Mutating a nanobody against a Spirosomataceae monooxygenase

The target is an antibiotic biosynthesis monooxygenase from Spirosomataceae.

Target sequence: MITLIATITAKKDAVEAVKAALLNLVKHTIEEPGNIQYVLHQEIENPNIFRFYEQFKDQAAFEYHGQQPYIKAMASNAHLMEKPTVLTFLDLV

Starting nanobody, numbered sequentially along the chain: QVQLVESGGGLVQAGGSLRLSCAASGRTSIIKATGWFRQAPGKEREFVAAILRVGSIKYYADSVKGRFTISRDNAKNTVYLQMNSLKPEDTAVYYCAASEENVWWGELEAAADYWGQGTQVTVSS

A model of the two together, with the target as the first chain:
């Protein structure tokens, strides 16, 4: 099982556009056979910061997710981002 | 405080194979993602492949999938790109890049903290 937090930091003037794009990722990702969880959160104090809680069955499922058309299409949104998306991998304790 | 040095480039006939190496030195423990990019004359630099330290998670450009394999040898602090079934359109300068963060592969070029000098790969017809 692959578990991670993805942190997306939008430019302050692009928060609503980024939120819409990220919700579109949720819509598609939850249809993937290997996706277990894909839940979008927005920080209360820093609303330009979004965090995905993500779980995939295995490494192959996560690699499949990363190469989907809707993931690749996010490259066109790079101009809306303050910085690159950071992936933080987690183990259950 | 990381240096990357590529090697293994050269001239090869179409259908042949090459293995590129990206040797890291310095504070290599801070590297979380390593990728290969290539630039042909008159073209923009493009993503080829990436490997994350976590789980050795791998990504490939569609144009190289099934022909190229990225791998890592932790004991040598080296990332490899095995290039099989080479085509003339694979001719380019190949660059190794590394990031101190696990980033989405589509942003690795912009996020990279370290770059190698590049190694020439030439595939003849």
């Amino acid at each position: 099982m692959i578990t991670l937090i993805a942190t997306i930091t939008a430019k302050k003037d692009a928060v609503e556009a980024v939120k819409a794009a990220l919700l579109n990722l949720v819509k598609h990702t939850i249809e993937e056979p290997g996706n277990i969880q894909y839940v979008l959160h927005q920080e209360i104090e820093n609303p330009n910061i979004f965090r995905f809680y993500e779980q995939f069955k295995d490494q192959a499922a996560f690699e499949y997710h990363g190469q989907q058309p809707y993931i690749k299409a996010m490259a066109s949104n790079a101009h809306l981002m303050e910085k690159p998306t950071v992936l933080t991998f987690l183990d259950l304790v | 405080q990381v240096q990357l040095v590529e090697s293994g480039g050269g001239l090869v006939q179409a259908g042949g194979s090459l293995r590129l190496s990206c040797a890291a030195s310095g504070r290599t423990s801070i590297i979380k993602a390593t990728g290969w990019f290539r630039q042909a004359p008159g073209k923009e630099r493009e993503f080829v492949a990436a490997i994350l330290r976590v789980g050795s998670i791998k990504y490939y450009a569609d144009s190289v999938k099934g022909r190229f394999t990225i791998s890592r040898d932790n004991a040598k602090n080296t990332v490899y790109l095995q290039m099989n079934s080479l085509k003339p359109e694979d001719t380019a300068v190949y660059y190794c890049a590394a990031s101190e963060e696990n980033v989405w592969w589509g942003e690795l070029e912009a996020a990279a903290d370290y770059w190698g000098q590049g190694t020439q790969v030439t595939v003849s017809s």

All structures and binding outcomes here are computed, not measured.

1. Q: What does S56A/I57G/E107P do to the starting template? In the nanobody's CDR2 loop, Ser56 makes a backbone hydrogen bond to target Gln59, and Ile57 rests against target Gln59, Phe62, Glu63 and Phe89. In CDR3, Glu107 touches target Pro84 and hydrogen-bonds to Thr85. A: Predicted affinity decreases sharply. No reliable pose emerges, but glycine removes a hydrophobic side chain and proline restricts the backbone, so either could contribute.

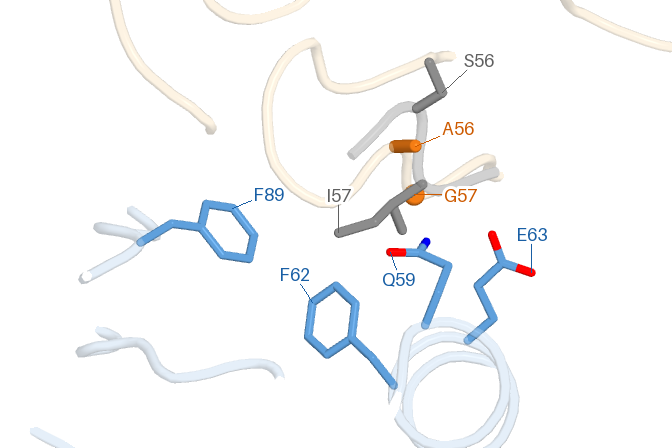
I57G and S56A near target Gln59, Phe62, Glu63 and Phe89, with old side chains gray, new ones orange and target residues blue. Dashes in these pictures mark polar contacts in a single prediction; only those that persist from model to model count as bonds in the text.

2. Q: How does N102I/W104L/E107Q fare in CDR3? Asn102 pairs backbones with target Leu87, Trp104 covers target Ile71, Met74 and Ala75, and Glu107 bonds to target Thr85. A: It ranks lower. Ile102 keeps the pairing, but Leu104 leaves the helical patch for target Thr85, and Gln107 retains only part of the hydrogen bonding. Uncovering that hydrophobic patch may be costly.

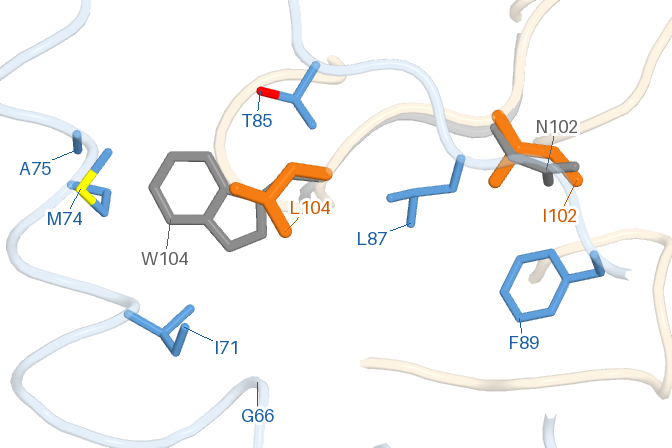
W104L and N102I with target Ile71, Met74, Ala75, Thr85 and Leu87.

3. Q: What about S56Q/Y59D? Ser56 bonds to target Gln59, while the binder's Tyr59 lies along target Glu63, Gly66 and Gln67. A: The pair is predicted to diminish binding. Gln56 keeps its backbone bond, and Asp59 trades the ring's packing for a hydrogen bond to target Gln67. Binder Trp104 and Trp105 also lose helix contacts. A short acid probably suits this spot near target Glu63 poorly.

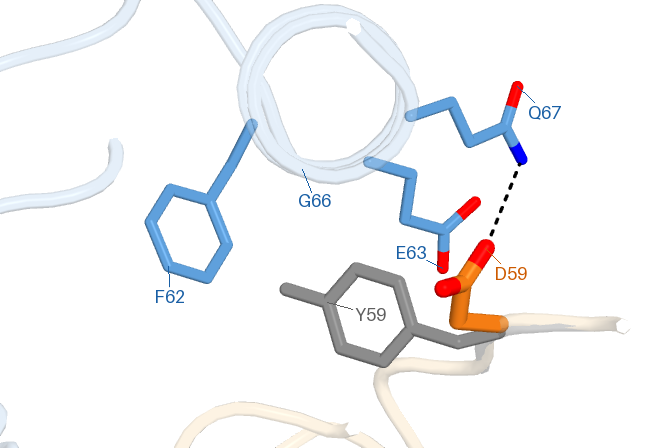
Y59D beside target Phe62, Glu63, Gly66 and Gln67.

4. Q: What follows from I57E/Y59H? Ile57 touches target Phe62 and Phe89, and Tyr59 leans on the helix around target Gly66. A: The design is predicted to bind much worse. Glu57 meets target Ile2 and both rings, His59 only grazes the helix, and binder Gly55 and Lys58 lose their backbone bonds. Placing a charge against hydrophobic residues is a likely penalty.

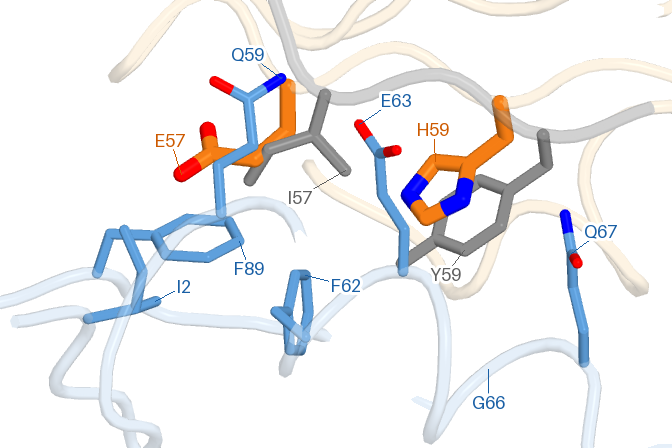
I57E and Y59H among target Ile2, Phe62, Glu63 and Phe89.

5. Q: How does L52M/V103T compare? Leu52 in CDR2 contacts target Phe89, and Val103 in CDR3 just brushes target Pro84, Thr85 and Leu87. A: It ranks higher and becomes the template. Met52 still meets Phe89, while Thr103 hydrogen-bonds to the backbone of target Thr85. Adding a hydroxyl with little change in size plausibly helps, though the two mutations are not separated.

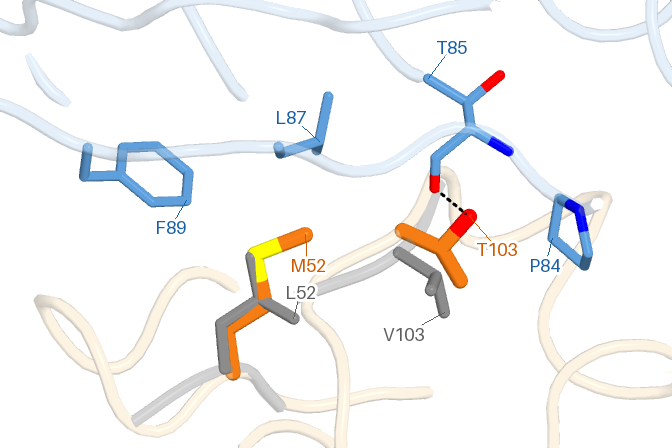
V103T and L52M with target Pro84, Thr85, Leu87 and Phe89.

6. Q: What does S56T/Y59F/T103K do? Ser56 and Thr103 bond to target Gln59 and Thr85 respectively, and Tyr59 now touches target Glu63 and Gly66. A: Predicted affinity decreases steeply. Thr56 keeps its bond, Phe59 moves toward target Phe62, and Lys103 rests on target Pro84 without the Thr85 bond. Losing the hydroxyls at positions 59 and 103 may both matter.

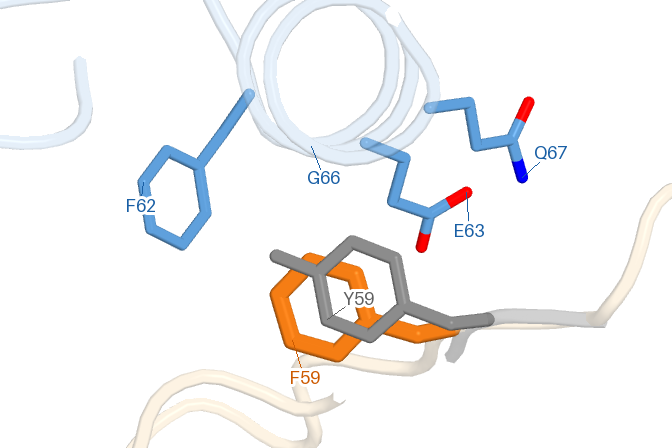
Y59F beside target Phe62, Glu63, Gly66 and Gln67.

7. Q: What happens with T103I alone, replacing the threonine bonded to target Thr85? A: It is predicted to bind worse. Ile103 contacts target Pro84 but has no hydroxyl to offer. Fresh contacts from binder Met52 and Trp104 do not compensate, suggesting that threonine's hydrogen bond is worth more here than hydrophobic bulk.

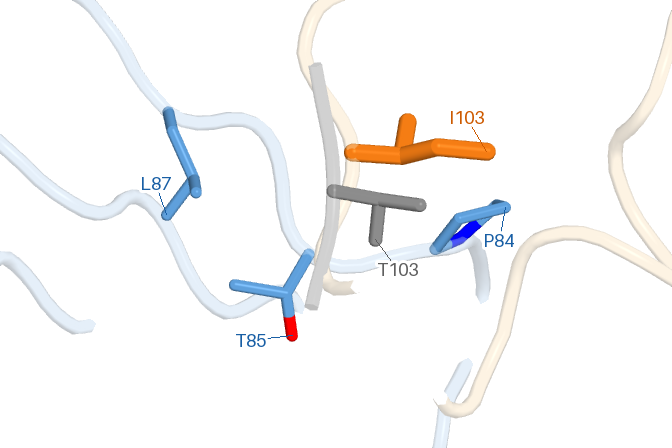
T103I near target Pro84, Thr85 and Leu87.

8. Q: What about G106F, at a CDR3 glycine with no stable target contact? A: The mutation is predicted to boost binding and joins the template. Phe106 settles against target Ile71, Met74 and Ala75, the patch that binder Trp104 covers in the starting design. An additional aromatic ring likely buries more of this nonpolar surface.

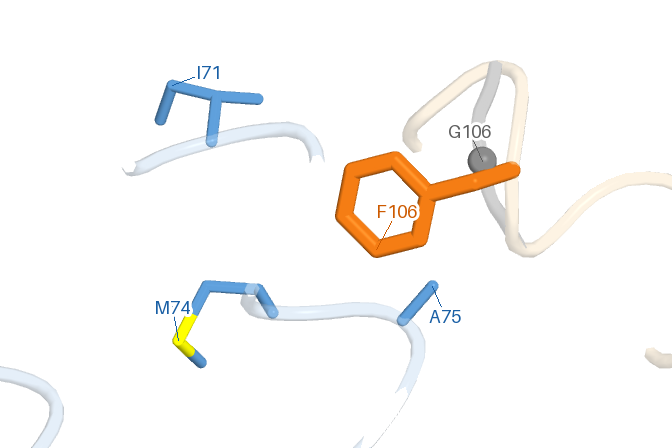
G106F with target Ile71, Met74 and Ala75.

9. Q: How does I30S fare, at a CDR1 residue with no lasting target contact? A: It ranks about level, and the template stays. Ser30 makes no lasting contact either, which probably explains the indifference.

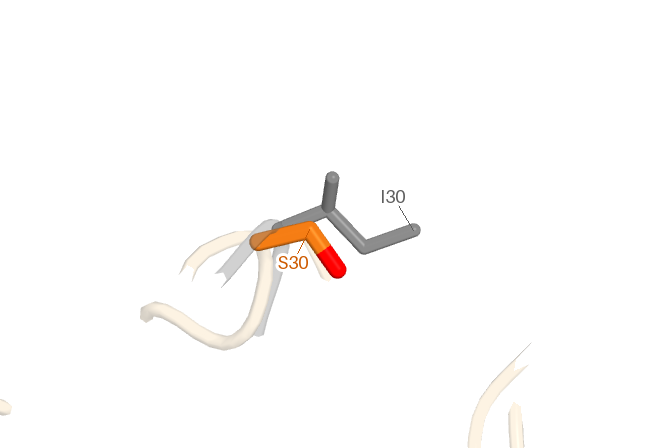
I30S, with no target residue close enough to draw.

10. Q: What comes of S56D/A111S? Ser56 bonds to target Gln59, and Ala111 in CDR3 touches target Pro84. A: Predicted affinity is essentially unchanged, and the pair is not adopted. Both contacts persist, probably because one uses the backbone and the other accommodates another small side chain.

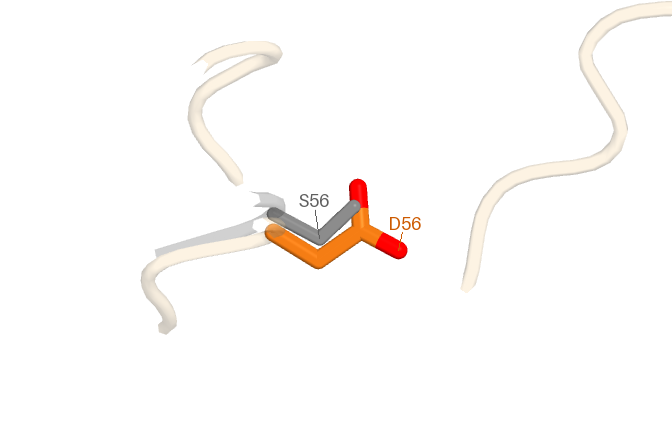
S56D, with no target residue within drawing range.

11. Q: What is the effect of N102D/W105P? Asn102 sits against target Leu87 and Phe89, while Trp105 leans on target Lys72 and bonds to the backbone of Gly66. A: The design ranks far lower. Asp102 preserves its contacts, but Pro105 loses those of the tryptophan. That loss is a plausible cause, although the new charge near hydrophobic residues could also hurt.

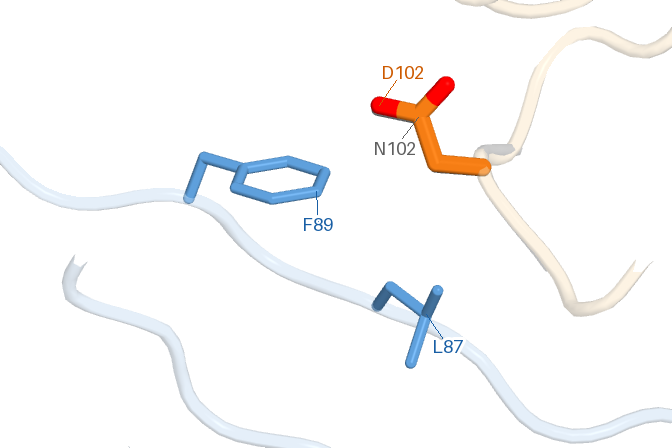
N102D beside target Leu87 and Phe89.

12. Q: What does S56D do by itself, at the serine bonded to target Gln59? A: Predicted binding holds steady, so the template is unchanged. Asp56 makes the same backbone bond, which appears insensitive to the side chain.

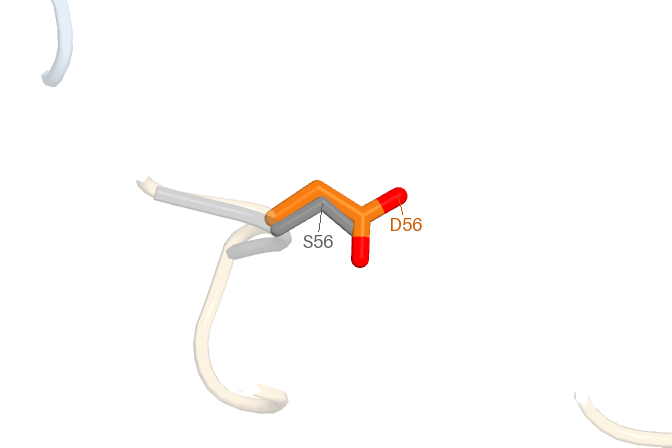
S56D, with no target residue near enough to show.

13. Q: How about S29F/A33M/S56D? Ser29 and Ala33 in CDR1 have no consistent target contacts, and Ser56 bonds to target Gln59. A: Predicted affinity increases, and all three enter the template. Phe29 and Met33 gain no stable contacts and Asp56 keeps its bond, so the contacts do not explain the result. Since S56D alone is neutral, at least one CDR1 mutation is probably involved.

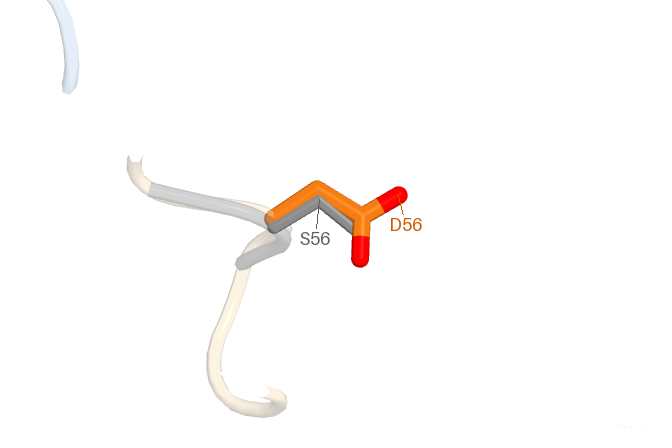
S56D in close-up, with no target residue close enough to include.

14. Q: What does V54I/I57L/W104I do? Val54 in CDR2 touches target Phe89, Ile57 spans target Gln59, Phe62, Glu63 and Phe89, and Trp104 now reaches target Leu25, Met74, Thr85 and Leu87. A: It is predicted to diminish binding. Ile54 keeps its contact, Leu57 loses target Glu63, and Ile104 retains only target Thr85. All three remain hydrophobic, so size and shape seem to matter too.

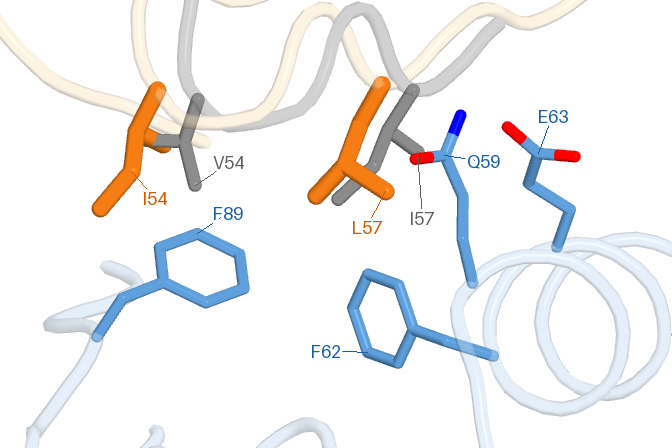
I57L and V54I with target Gln59, Phe62, Glu63 and Phe89.

15. Q: How does E101D/A110V/A111S fare in CDR3? Glu101 skims target Val86, Ala110 skims target Pro84, and Ala111 rests on that proline. A: It ranks about the same and is not carried forward. Asp101 and Val110 make firmer contact with their partners, and Ser111 stays on target Pro84. Closer packing here apparently adds little.

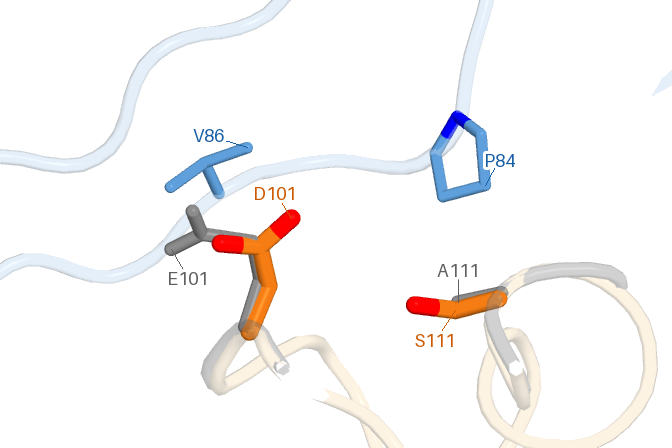
A111S and E101D near target Pro84 and Val86.

16. Q: What results from D56L/I57N/A111V? Asp56 bonds to target Gln59, Ile57 bridges the target's helix and Phe89, and Ala111 touches target Pro84. A: The design is predicted to bind far worse. Leu56 and Val111 keep their contacts, but Asn57 touches only target Phe62, and binder Val54 loses target Phe89. A polar amide is probably a poor substitute for isoleucine against these rings.

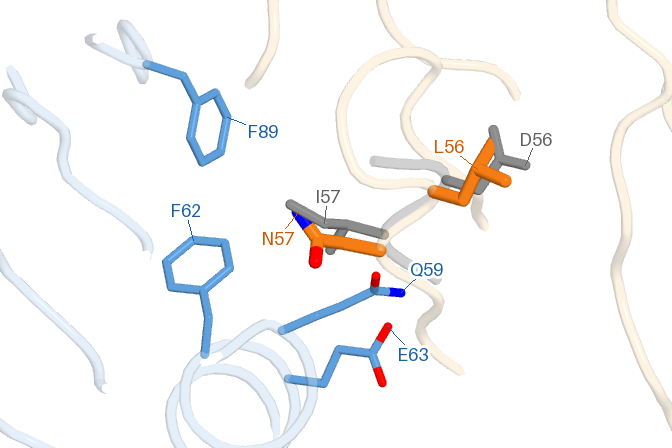
I57N and D56L with target Gln59, Phe62, Glu63 and Phe89.

The best design overall is the template from trial 13, carrying S29F/A33M/L52M/S56D/V103T/G106F. It ranks far higher than the start, and its interface is modelled with confidence.

Final sequence: QVQLVESGGGLVQAGGSLRLSCAASGRTFIIKMTGWFRQAPGKEREFVAAIMRVGDIKYYADSVKGRFTISRDNAKNTVYLQMNSLKPEDTAVYYCAASEENTWWFELEAAADYWGQGTQVTVSS

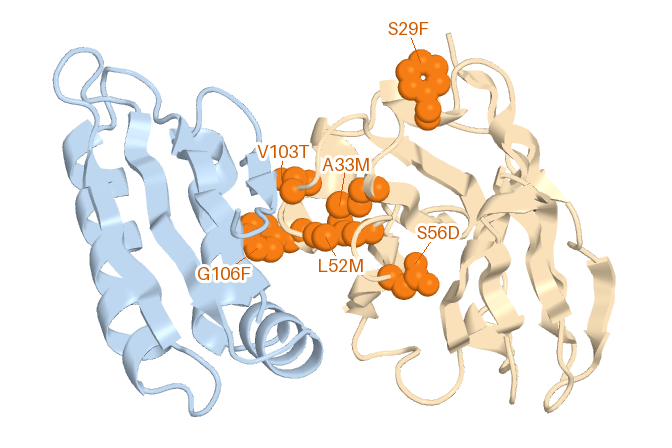
The final complex, with the target pale blue, the binder pale orange and side chains that differ from the start as orange spheres.

Against this target, the predictions favor large aromatics in CDR3. Trp104 reaches target Leu25, Met74 and Leu87, Trp105 engages target Gly66 and Lys72, and Phe106, the only gain traced to a single mutation, covers target Ile71, Met74 and Ala75. Beside them, hydrogen bonds are favored: Asn102 pairs with the backbone of target Leu87, while Thr103 and Glu107 hold target Thr85.

In CDR2, the predictions favor Ile57 against target Phe62 and Phe89, supported by hydrophobic residues at 52 and 54, with Tyr59 along the helix. The framework's Asp62 adds a salt bridge to target Lys72, though no trial tests it. Binder positions 30, 56, 101, 110 and 111 tolerate at least some change.

The predictions disfavor glycine or polar residues at binder position 57, replacing Tyr59, shrinking the tryptophans at 104 and 105, and giving up the hydroxyl at 103. Only the last is tested alone, so the others are inferences from combined mutations.